Redesigning a minibinder against a Lactobacillus arylesterase

The surface that the binder covered on this Lactobacillus arylesterase combined a helix rich in charged residues, loops with accessible backbone groups, and a cluster of aromatic side chains. The binder, 69 residues long, lay across it with two helices and their adjoining loops. All structures and binding effects described here were computed, and none was tested by experiment.

Target sequence: MKKITLFGDSIFNAYQNGCDTTVITDGLIKALNCPVENLSISGATTVEAMDRLNRIDPNSELVILEFGTNDAASAWGIELEKYQTNLEKIIASIGAERMIITGLSYPDPNNEEINRYYGAKRIRQYNQAAKKAATSKNIPFVNLVAAFANLKDISSYYLEDGQHLTDKGNQLLISILLKAIKEKLQ

Starting binder sequence: MEKVKLSEESKKSVAKRLLVFAGLLANGPKYKPDKSTLRFLVKWAEDNGVLELMSEKVPESVRIIKKNL

A model of the two together, with the target as the first chain:
């Protein structure tokens, strides 16, 4: 099996307690028994993502794209139309046929402070834009907003910041990504 | 973190976020941007001369951010 590239933000970097970790990458390597390269940039929007596109290995069989949560941030984000245009450029550069696109990460709805900057309305709006970009090019879409919003005891999946995942949250993310990868490569 | 050459748009985006996050950190501890985001912004700004091209507030923003790393 050829290499898989992860290209996202701090959610793909499994950020915990001051540091990026390798939890997502290692979980995928173990389950798939194939190389996984993580080119994710914690905190990045699609603007910064475009400056790293030249690092994506043209020989990677699959690129999993995860950007938009930081674009949707109310005080430092990117306008919706710009996010949409950036996604189109990123897809054209990577090649739709070898992509999976995830939606945005969904912050803990019980955390008031994180919701002030990553509000559910904007998260859902940008998530719909990501879904539209993916479906318009027949790219499999992994709806992380839906997957996390429907969880029982949802706060147990987040660290104190209401944004980054516990070990339990990271294991759920690994399982969701594995399902999508296996379906794409079958 | 590998050195990345930034487009002009990315330079402006990085500078904007440095200013916003420095303001949040200076005004108290309610929202605390994750340290990996702060590290990425500082590194990309320093590697690309953003401190010198934008606004005199950007170097001060970097100093504030570094105190919180």
């Amino acid at each position: 099996m050829k290499k898989i590239t992860l290209f996202g933000d701090s959610i793909f970097n499994a950020y915990q307690n001051g540091c990026d970790t390798t939890v997502i990458t290692d979980g995928l390597i173990k389950a798939l028994n194939c190389p996984v390269e993580n080119l994710s940039i914690s905190g990045a929007t699609t603007v910064e993502a475009m400056d790293r596109l030249n690092r994506i290995d043209p020989n990677s069989e699959l690129v999993i794209l995860e950007f938009g949560t930081n674009d949707a941030a109310s005080a430092w984000g990117i306008e919706l139309e710009k996010y949409q245009t950036n996604l189109e450029k990123i897809i054209a550069s990577i090649g739709a046929e070898r992509m999976i696109i995830t939606g945005l990460s969904y912050p803990d709805p019980n955390n008031e402070e994180i919701n002030r900057y990553y509000g559910a309305k904007r998260i859902r709006q940008y998530n719909q834009a990501a879904k539209k970009a993916a479906t318009s090019k027949n790219i499999p879409f992994v709806n992380l907003v839906a997957a996390f919003a429907n969880l029982k005891d949802i706060s147990s999946y987040y660290l104190e910041d209401g944004q980054h995942l516990t070990d339990k949250g990271n294991q759920l993310l690994i399982s969701i990504l594995l399902k999508a990868i296996k379906e794409k490569l079958q | 973190m590998e050195k990345v050459k930034l487009s002009e748009e990315s330079k402006k985006s990085v500078a904007k976020r440095l200013l916003v996050f420095a303001g949040l950190l200076a005004n108290g501890p309610k929202y605390k941007p994750d340290k990996s985001t702060l590290r990425f912004l500082v590194k990309w700004a320093e590697d690309n001369g953003v401190l010198e091209l934008m606004s005199e507030k950007v170097p001060e923003s970097v100093r504030i951010i570094k105190k919180n790393l």

Each candidate was made by replacing residues in the incumbent, the best binder so far, and was then compared with it.

The first candidate, Trp44→Lys, was disfavored by the calculation. On the binder's second helix, Trp44 had rested against target Ile41 and Glu48, whereas lysine found no lasting partner. The binder's N-terminal loop also lost contacts with target Asp51 and Arg55. Lysine apparently offered nothing to offset the loss of the broad indole ring.

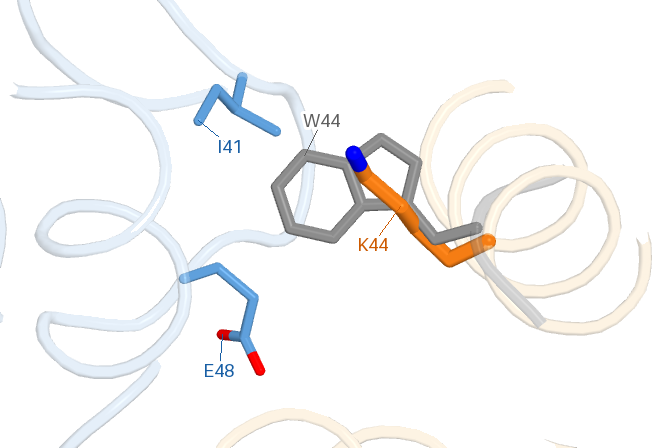
Trp44→Lys beside target Ile41 and Glu48, with the old side chain in gray, the new one in orange and target residues in blue. Each close-up shows one of several predicted models, with close polar atoms joined by dashes; only those that persist from model to model count as bonds in the text.

With Glu9→Phe + Tyr31→Gln, predicted affinity fell sharply. Glu9, on the first helix, had touched target Val47 and formed a salt bridge with target Lys82. Tyr31, in the loop between the helices, had nestled among target Trp76, Glu113, Ile114, Tyr117 and Tyr118. The candidate could not be placed reliably, and losing either the charge or the ring may have been responsible.

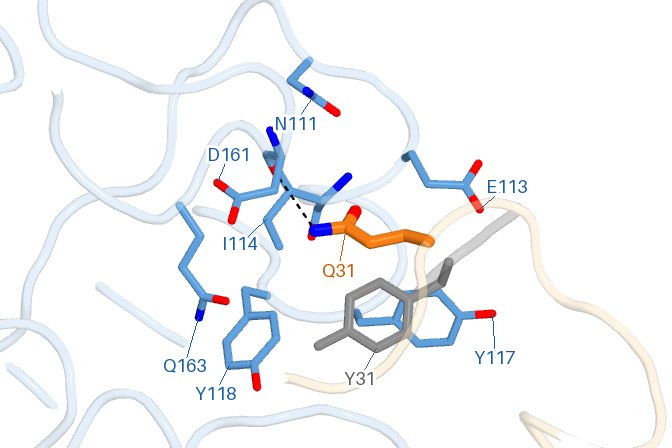
Tyr31→Gln, with target residues including Glu113, Ile114, Tyr117 and Tyr118.

Pro29→Ser + Phe40→Arg was favored by the calculation and became the incumbent. Phe40, on the second helix, had lain against target Ile41, Gly43, Ala44 and Glu48. Arginine kept the Ile41 contact and hydrogen-bonded to the target backbone at Ser42 and Gly43, as suits a long side chain tipped with donors. In the binder's loop, Ser29 only grazed target Glu113 and Tyr117, where proline had made no stable contact. Arginine therefore seemed the likelier contributor, although it was not tested alone.

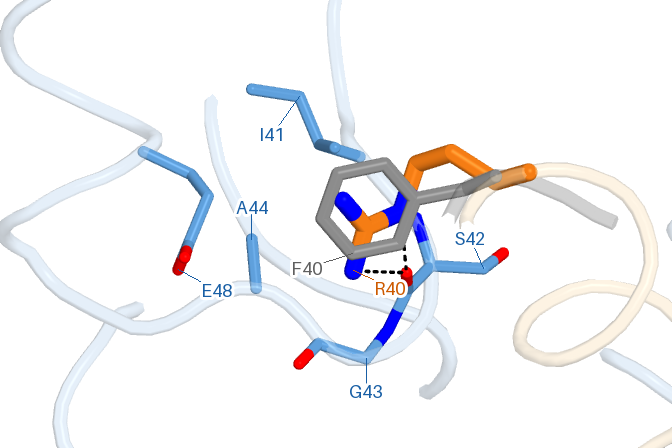
Phe40→Arg beside target Ile41, Ser42, Gly43, Ala44 and Glu48.

Lys16→Glu + Leu24→Phe + Arg40→Lys was strongly disfavored by the calculation. Lys16 and Leu24, on the first helix, had only brushed the region around target Trp76. Lysine at position 40 preserved the charge but may have been unable to reproduce arginine's hydrogen bonds. With no dependable model of the complex, the cause remained open.

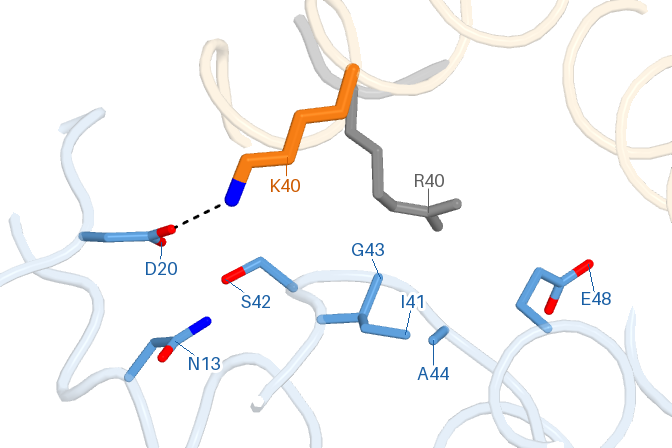
Arg40→Lys, with target residues including Ile41, Ser42, Gly43 and Glu48.

Predicted affinity fell with Ser29→Leu + Asp34→Tyr, both in the binder's connecting loop. Leucine settled against target Tyr117, but tyrosine kept none of the contacts that Asp34 had made with target Tyr15 and His164. The first helix also lost hydrogen bonds to target Gly43 and Glu48. These losses plausibly outweighed the added packing.

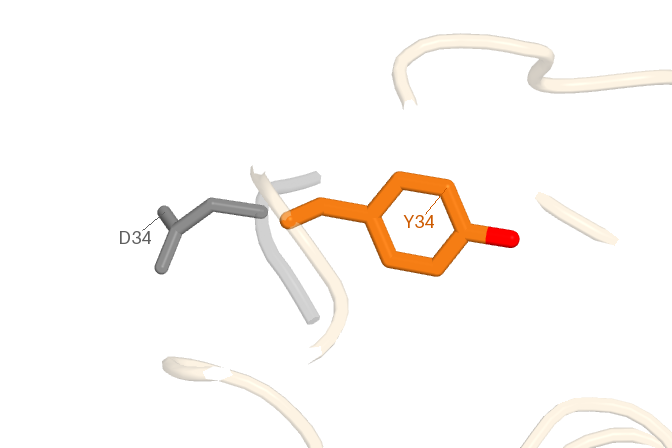
Asp34→Tyr, with the old binder laid onto the new pose and no target residue near enough to draw.

The calculation disfavored Asp34→Ala + Ser36→Gly. Alanine still touched target Tyr15 but no longer reached His164. Ser36, near the start of the second helix, had leaned on target Tyr15 and hydrogen-bonded to both the side chain and backbone of target Asp20; glycine made only a backbone hydrogen bond to Tyr15. Trimming these small polar residues probably loosened the fit against the target's loops.

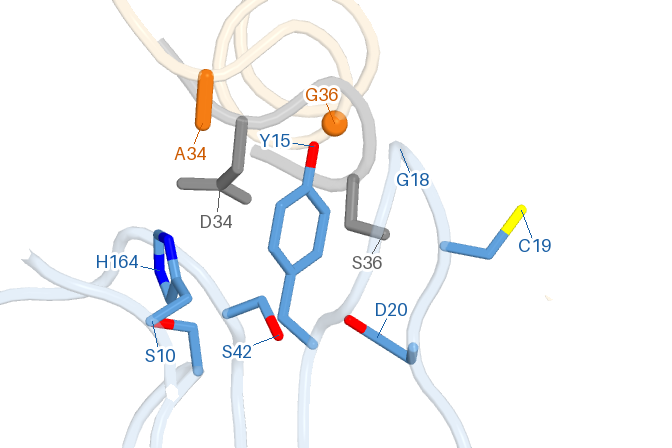
Asp34→Ala + Ser36→Gly, with target residues including Tyr15, Asp20 and His164.

For Arg17→Asn + Ser36→Lys + Trp44→Leu, predicted affinity fell steeply. Arg17 had extended from the first helix to lie against target Trp76 and hydrogen-bond to the backbone of target Gly43. Asparagine may have been too short for that role, lysine too long for serine's place beside target Asp20, and leucine a poorer cover for target Ile41. No trustworthy arrangement emerged to distinguish these possibilities.

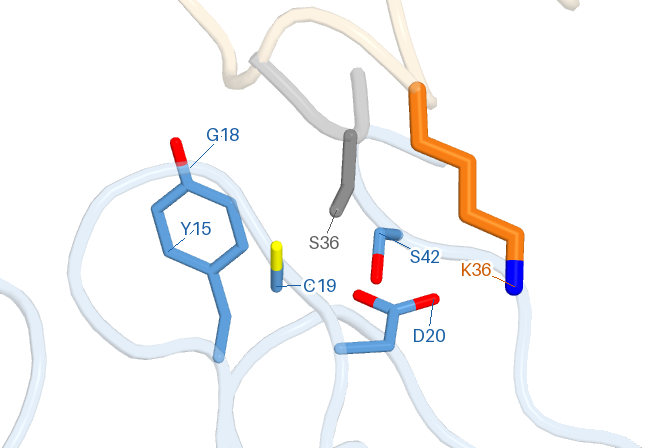
Ser36→Lys beside target Tyr15, Gly18, Cys19, Asp20 and Ser42.

Ser36→Pro + Arg40→Ser lowered predicted affinity. Proline fitted against target Tyr15, Cys19 and Asp20 but lacked the hydroxyl to bond with Asp20. Serine at position 40 scarcely reached target Ser42, giving up arginine's hydrogen bonds and its contact with target Ile41. Both replacements thus removed polar links from the second helix, a likely reason for the decline.

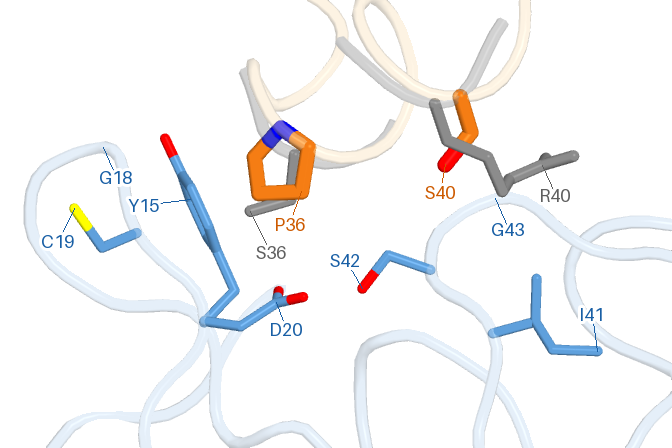
Ser36→Pro + Arg40→Ser, with target residues including Tyr15, Asp20, Ile41 and Ser42.

Lys5→Thr + Phe21→Ala was disfavored by the calculation. Either residue at position 5, in the N-terminal loop, only skimmed target Asp51. On the first helix, alanine still met target Trp76, as phenylalanine had, but the binder shifted and lost contacts with target Val47, Glu48 and Arg52. It may have moved to fill the space left by the ring.

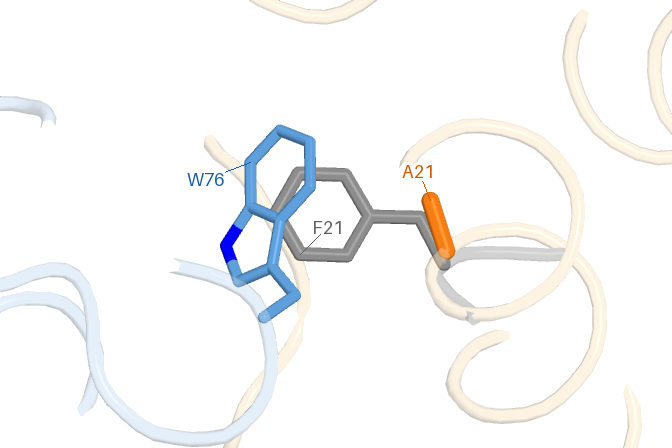
Phe21→Ala beside target Trp76, with the old binder laid onto the new pose.

With Ser13→Val + Tyr31→Phe + Trp44→Asp, predicted affinity rose, and all three replacements joined Ser29 and Arg40 in the incumbent. On the first helix, valine exchanged serine's hydrogen bond to target Glu48 for packing against Val47 and Glu48. Phe31 stayed in the target's aromatic cluster, though without tyrosine's contacts to Glu113. Asp44 gave up tryptophan's packing and formed a salt bridge with target Arg52, despite lying near the like-charged target Glu48. Binder Arg40 now paired with Glu48 while lying near Arg52.

The binder thus presented an acid and a base to a base and an acid on the target. That could explain why aspartate at position 44 fared differently from lysine, but the gain could not be assigned to any single replacement.

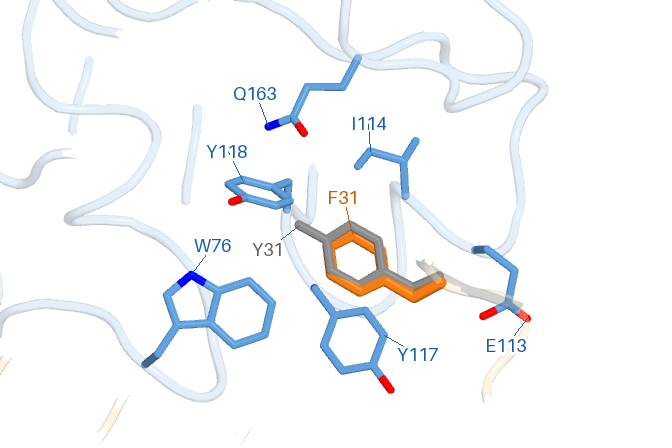
Tyr31→Phe, with target residues including Trp76, Ile114, Tyr117 and Tyr118.

Lys35→Trp + Thr37→Tyr, both on the second helix, brought a fall in predicted affinity. Tryptophan reproduced lysine's contacts with target Tyr15 and Gly18. Tyrosine lay against target Ser42 and Gly43 but lost threonine's hydrogen bond to the Gly43 backbone. Although new contacts formed elsewhere, binder Ser7 and Ser10 lost hydrogen bonds, suggesting that the added bulk disturbed the fit farther away.

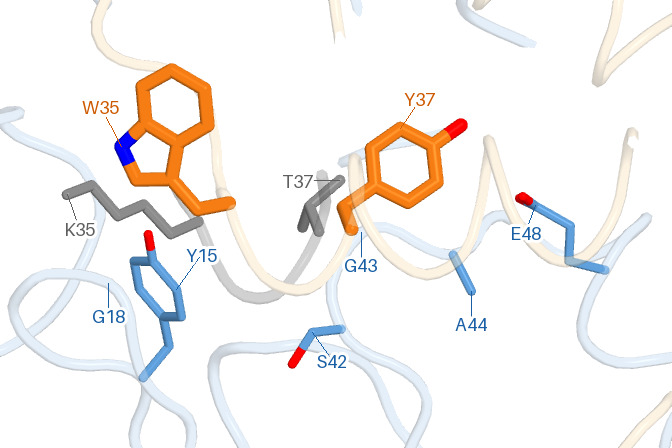
Lys35→Trp + Thr37→Tyr, with target residues including Tyr15, Gly18, Ser42 and Gly43.

Phe31→Tyr + Arg40→Phe, a return to two starting residues, was disfavored by the calculation. Either ring at position 31 touched the same target residues. Phe40 rested on target Ile41, Ala44 and Glu48 but could supply neither arginine's hydrogen bonds to the target backbone nor its salt bridge with Glu48. The contacts again pointed to position 40 as the more influential.

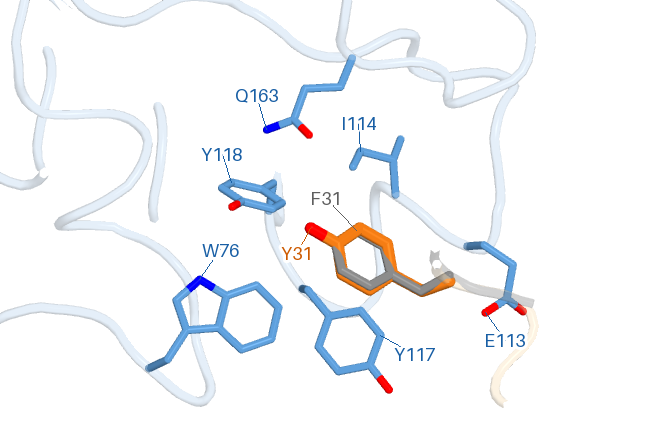
Phe31→Tyr, with target residues including Trp76, Ile114, Tyr117 and Tyr118.

Glu2→Lys left predicted affinity about the same and was not retained. In the N-terminal loop, glutamate had made only glancing contact with target Arg55. Lysine lay along that residue and hydrogen-bonded to it through the binder's backbone, but repulsion between their positive charges may have cancelled the benefit.

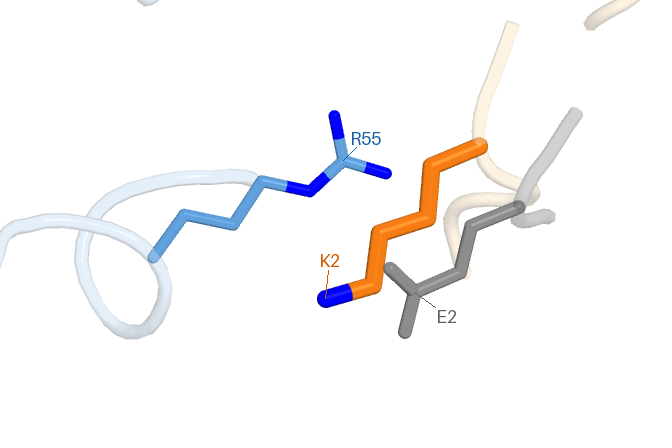
Glu2→Lys beside target Arg55.

The calculation was essentially indifferent to Ala26→Glu, so the incumbent stood. Neither residue at this first-helix position engaged the target steadily, which presumably left the new charge with little to influence.

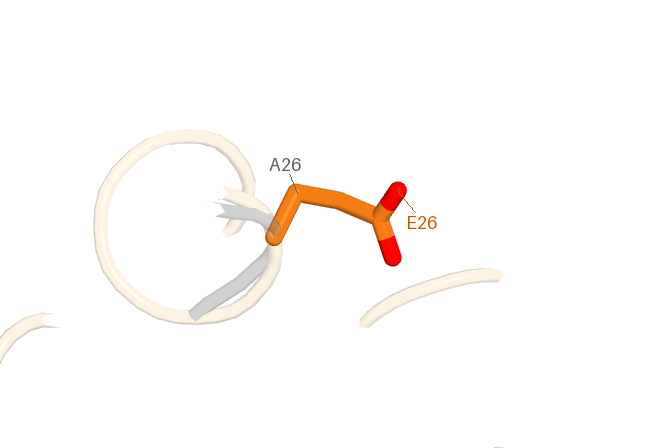
Ala26→Glu, with no target residue near enough to draw.

With Arg17→Lys + Ser36→Ala, predicted affinity held roughly level, and neither replacement was kept. Lysine matched arginine's contacts in the incumbent: a hydrogen bond to the target's Gly43 backbone, a salt bridge with Glu48 and packing against Trp76. Alanine stayed against target Tyr15 but lost the hydrogen bonds to Asp20. Those bonds therefore seemed dispensable here, and their loss alone was unlikely to explain the earlier declines involving position 36.

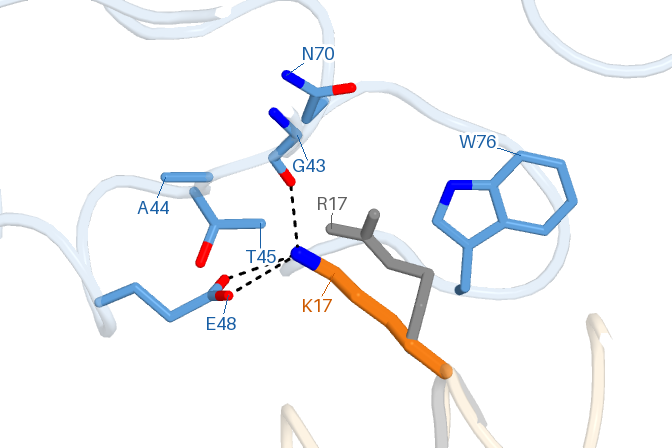
Arg17→Lys, with target residues including Gly43, Glu48 and Trp76.

Leu53→Glu was favored by the calculation and entered the incumbent. Neither residue, in a loop beyond the second helix, made sustained contact with the target. Packing against target Glu48 passed from binder Val13 to Val14, but the contacts did not explain the improvement.

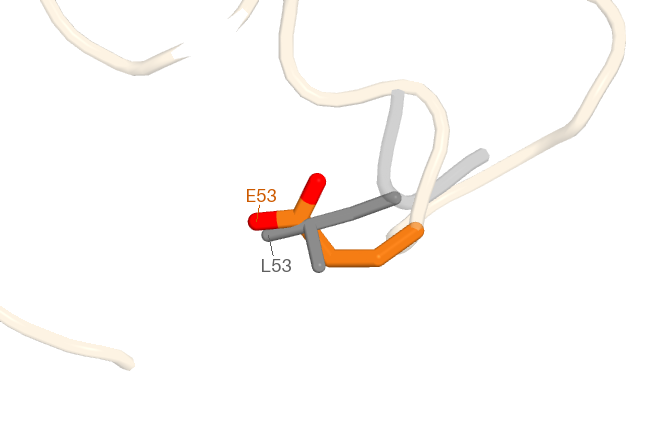
Leu53→Glu, with no target residue near enough to draw.

This last candidate was the best overall, with a predicted affinity far above that of the starting binder and a confidently modeled interface. It carried Ser13→Val + Pro29→Ser + Tyr31→Phe + Phe40→Arg + Trp44→Asp + Leu53→Glu.

Final binder sequence: MEKVKLSEESKKVVAKRLLVFAGLLANGSKFKPDKSTLRRLVKDAEDNGVLEEMSEKVPESVRIIKKNL

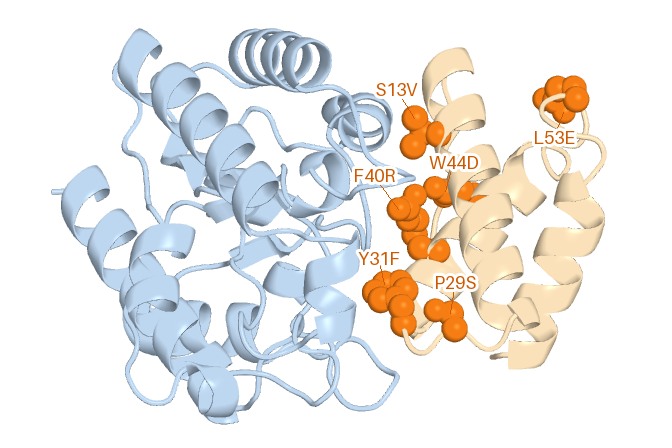
The final complex, with the target in pale blue, the binder in pale orange and side chains that differ from the start as orange spheres.

The predictions favored a binder that answered each part of this surface with matching chemistry. The target's aromatic cluster took a ring at binder position 31, either phenylalanine or tyrosine, with binder Val20 and Phe21 also covering target Trp76. The target's Gly43 backbone and Glu48 suited long, positive donors: arginine or lysine at position 17 and arginine at 40. An acid at 44 facing target Arg52 and valine at 13 against target Val47 belonged to a favored combination, while glutamate at 53 helped without a steady contact. At one edge, binder Ser7, Glu9 and Ser10 held target Asp51, Lys82 and Val47. At the other, the target's loops suited compact binder residues: aspartate at 34, serine or alanine at 36, and threonine at 37.

The predictions argued against lysine at binder position 44, removing the ring at 21 or 31, replacing Arg40, and adding bulk at 34, 36 or 37. Only the first of these was tested alone, so the others remained inferences from combined replacements.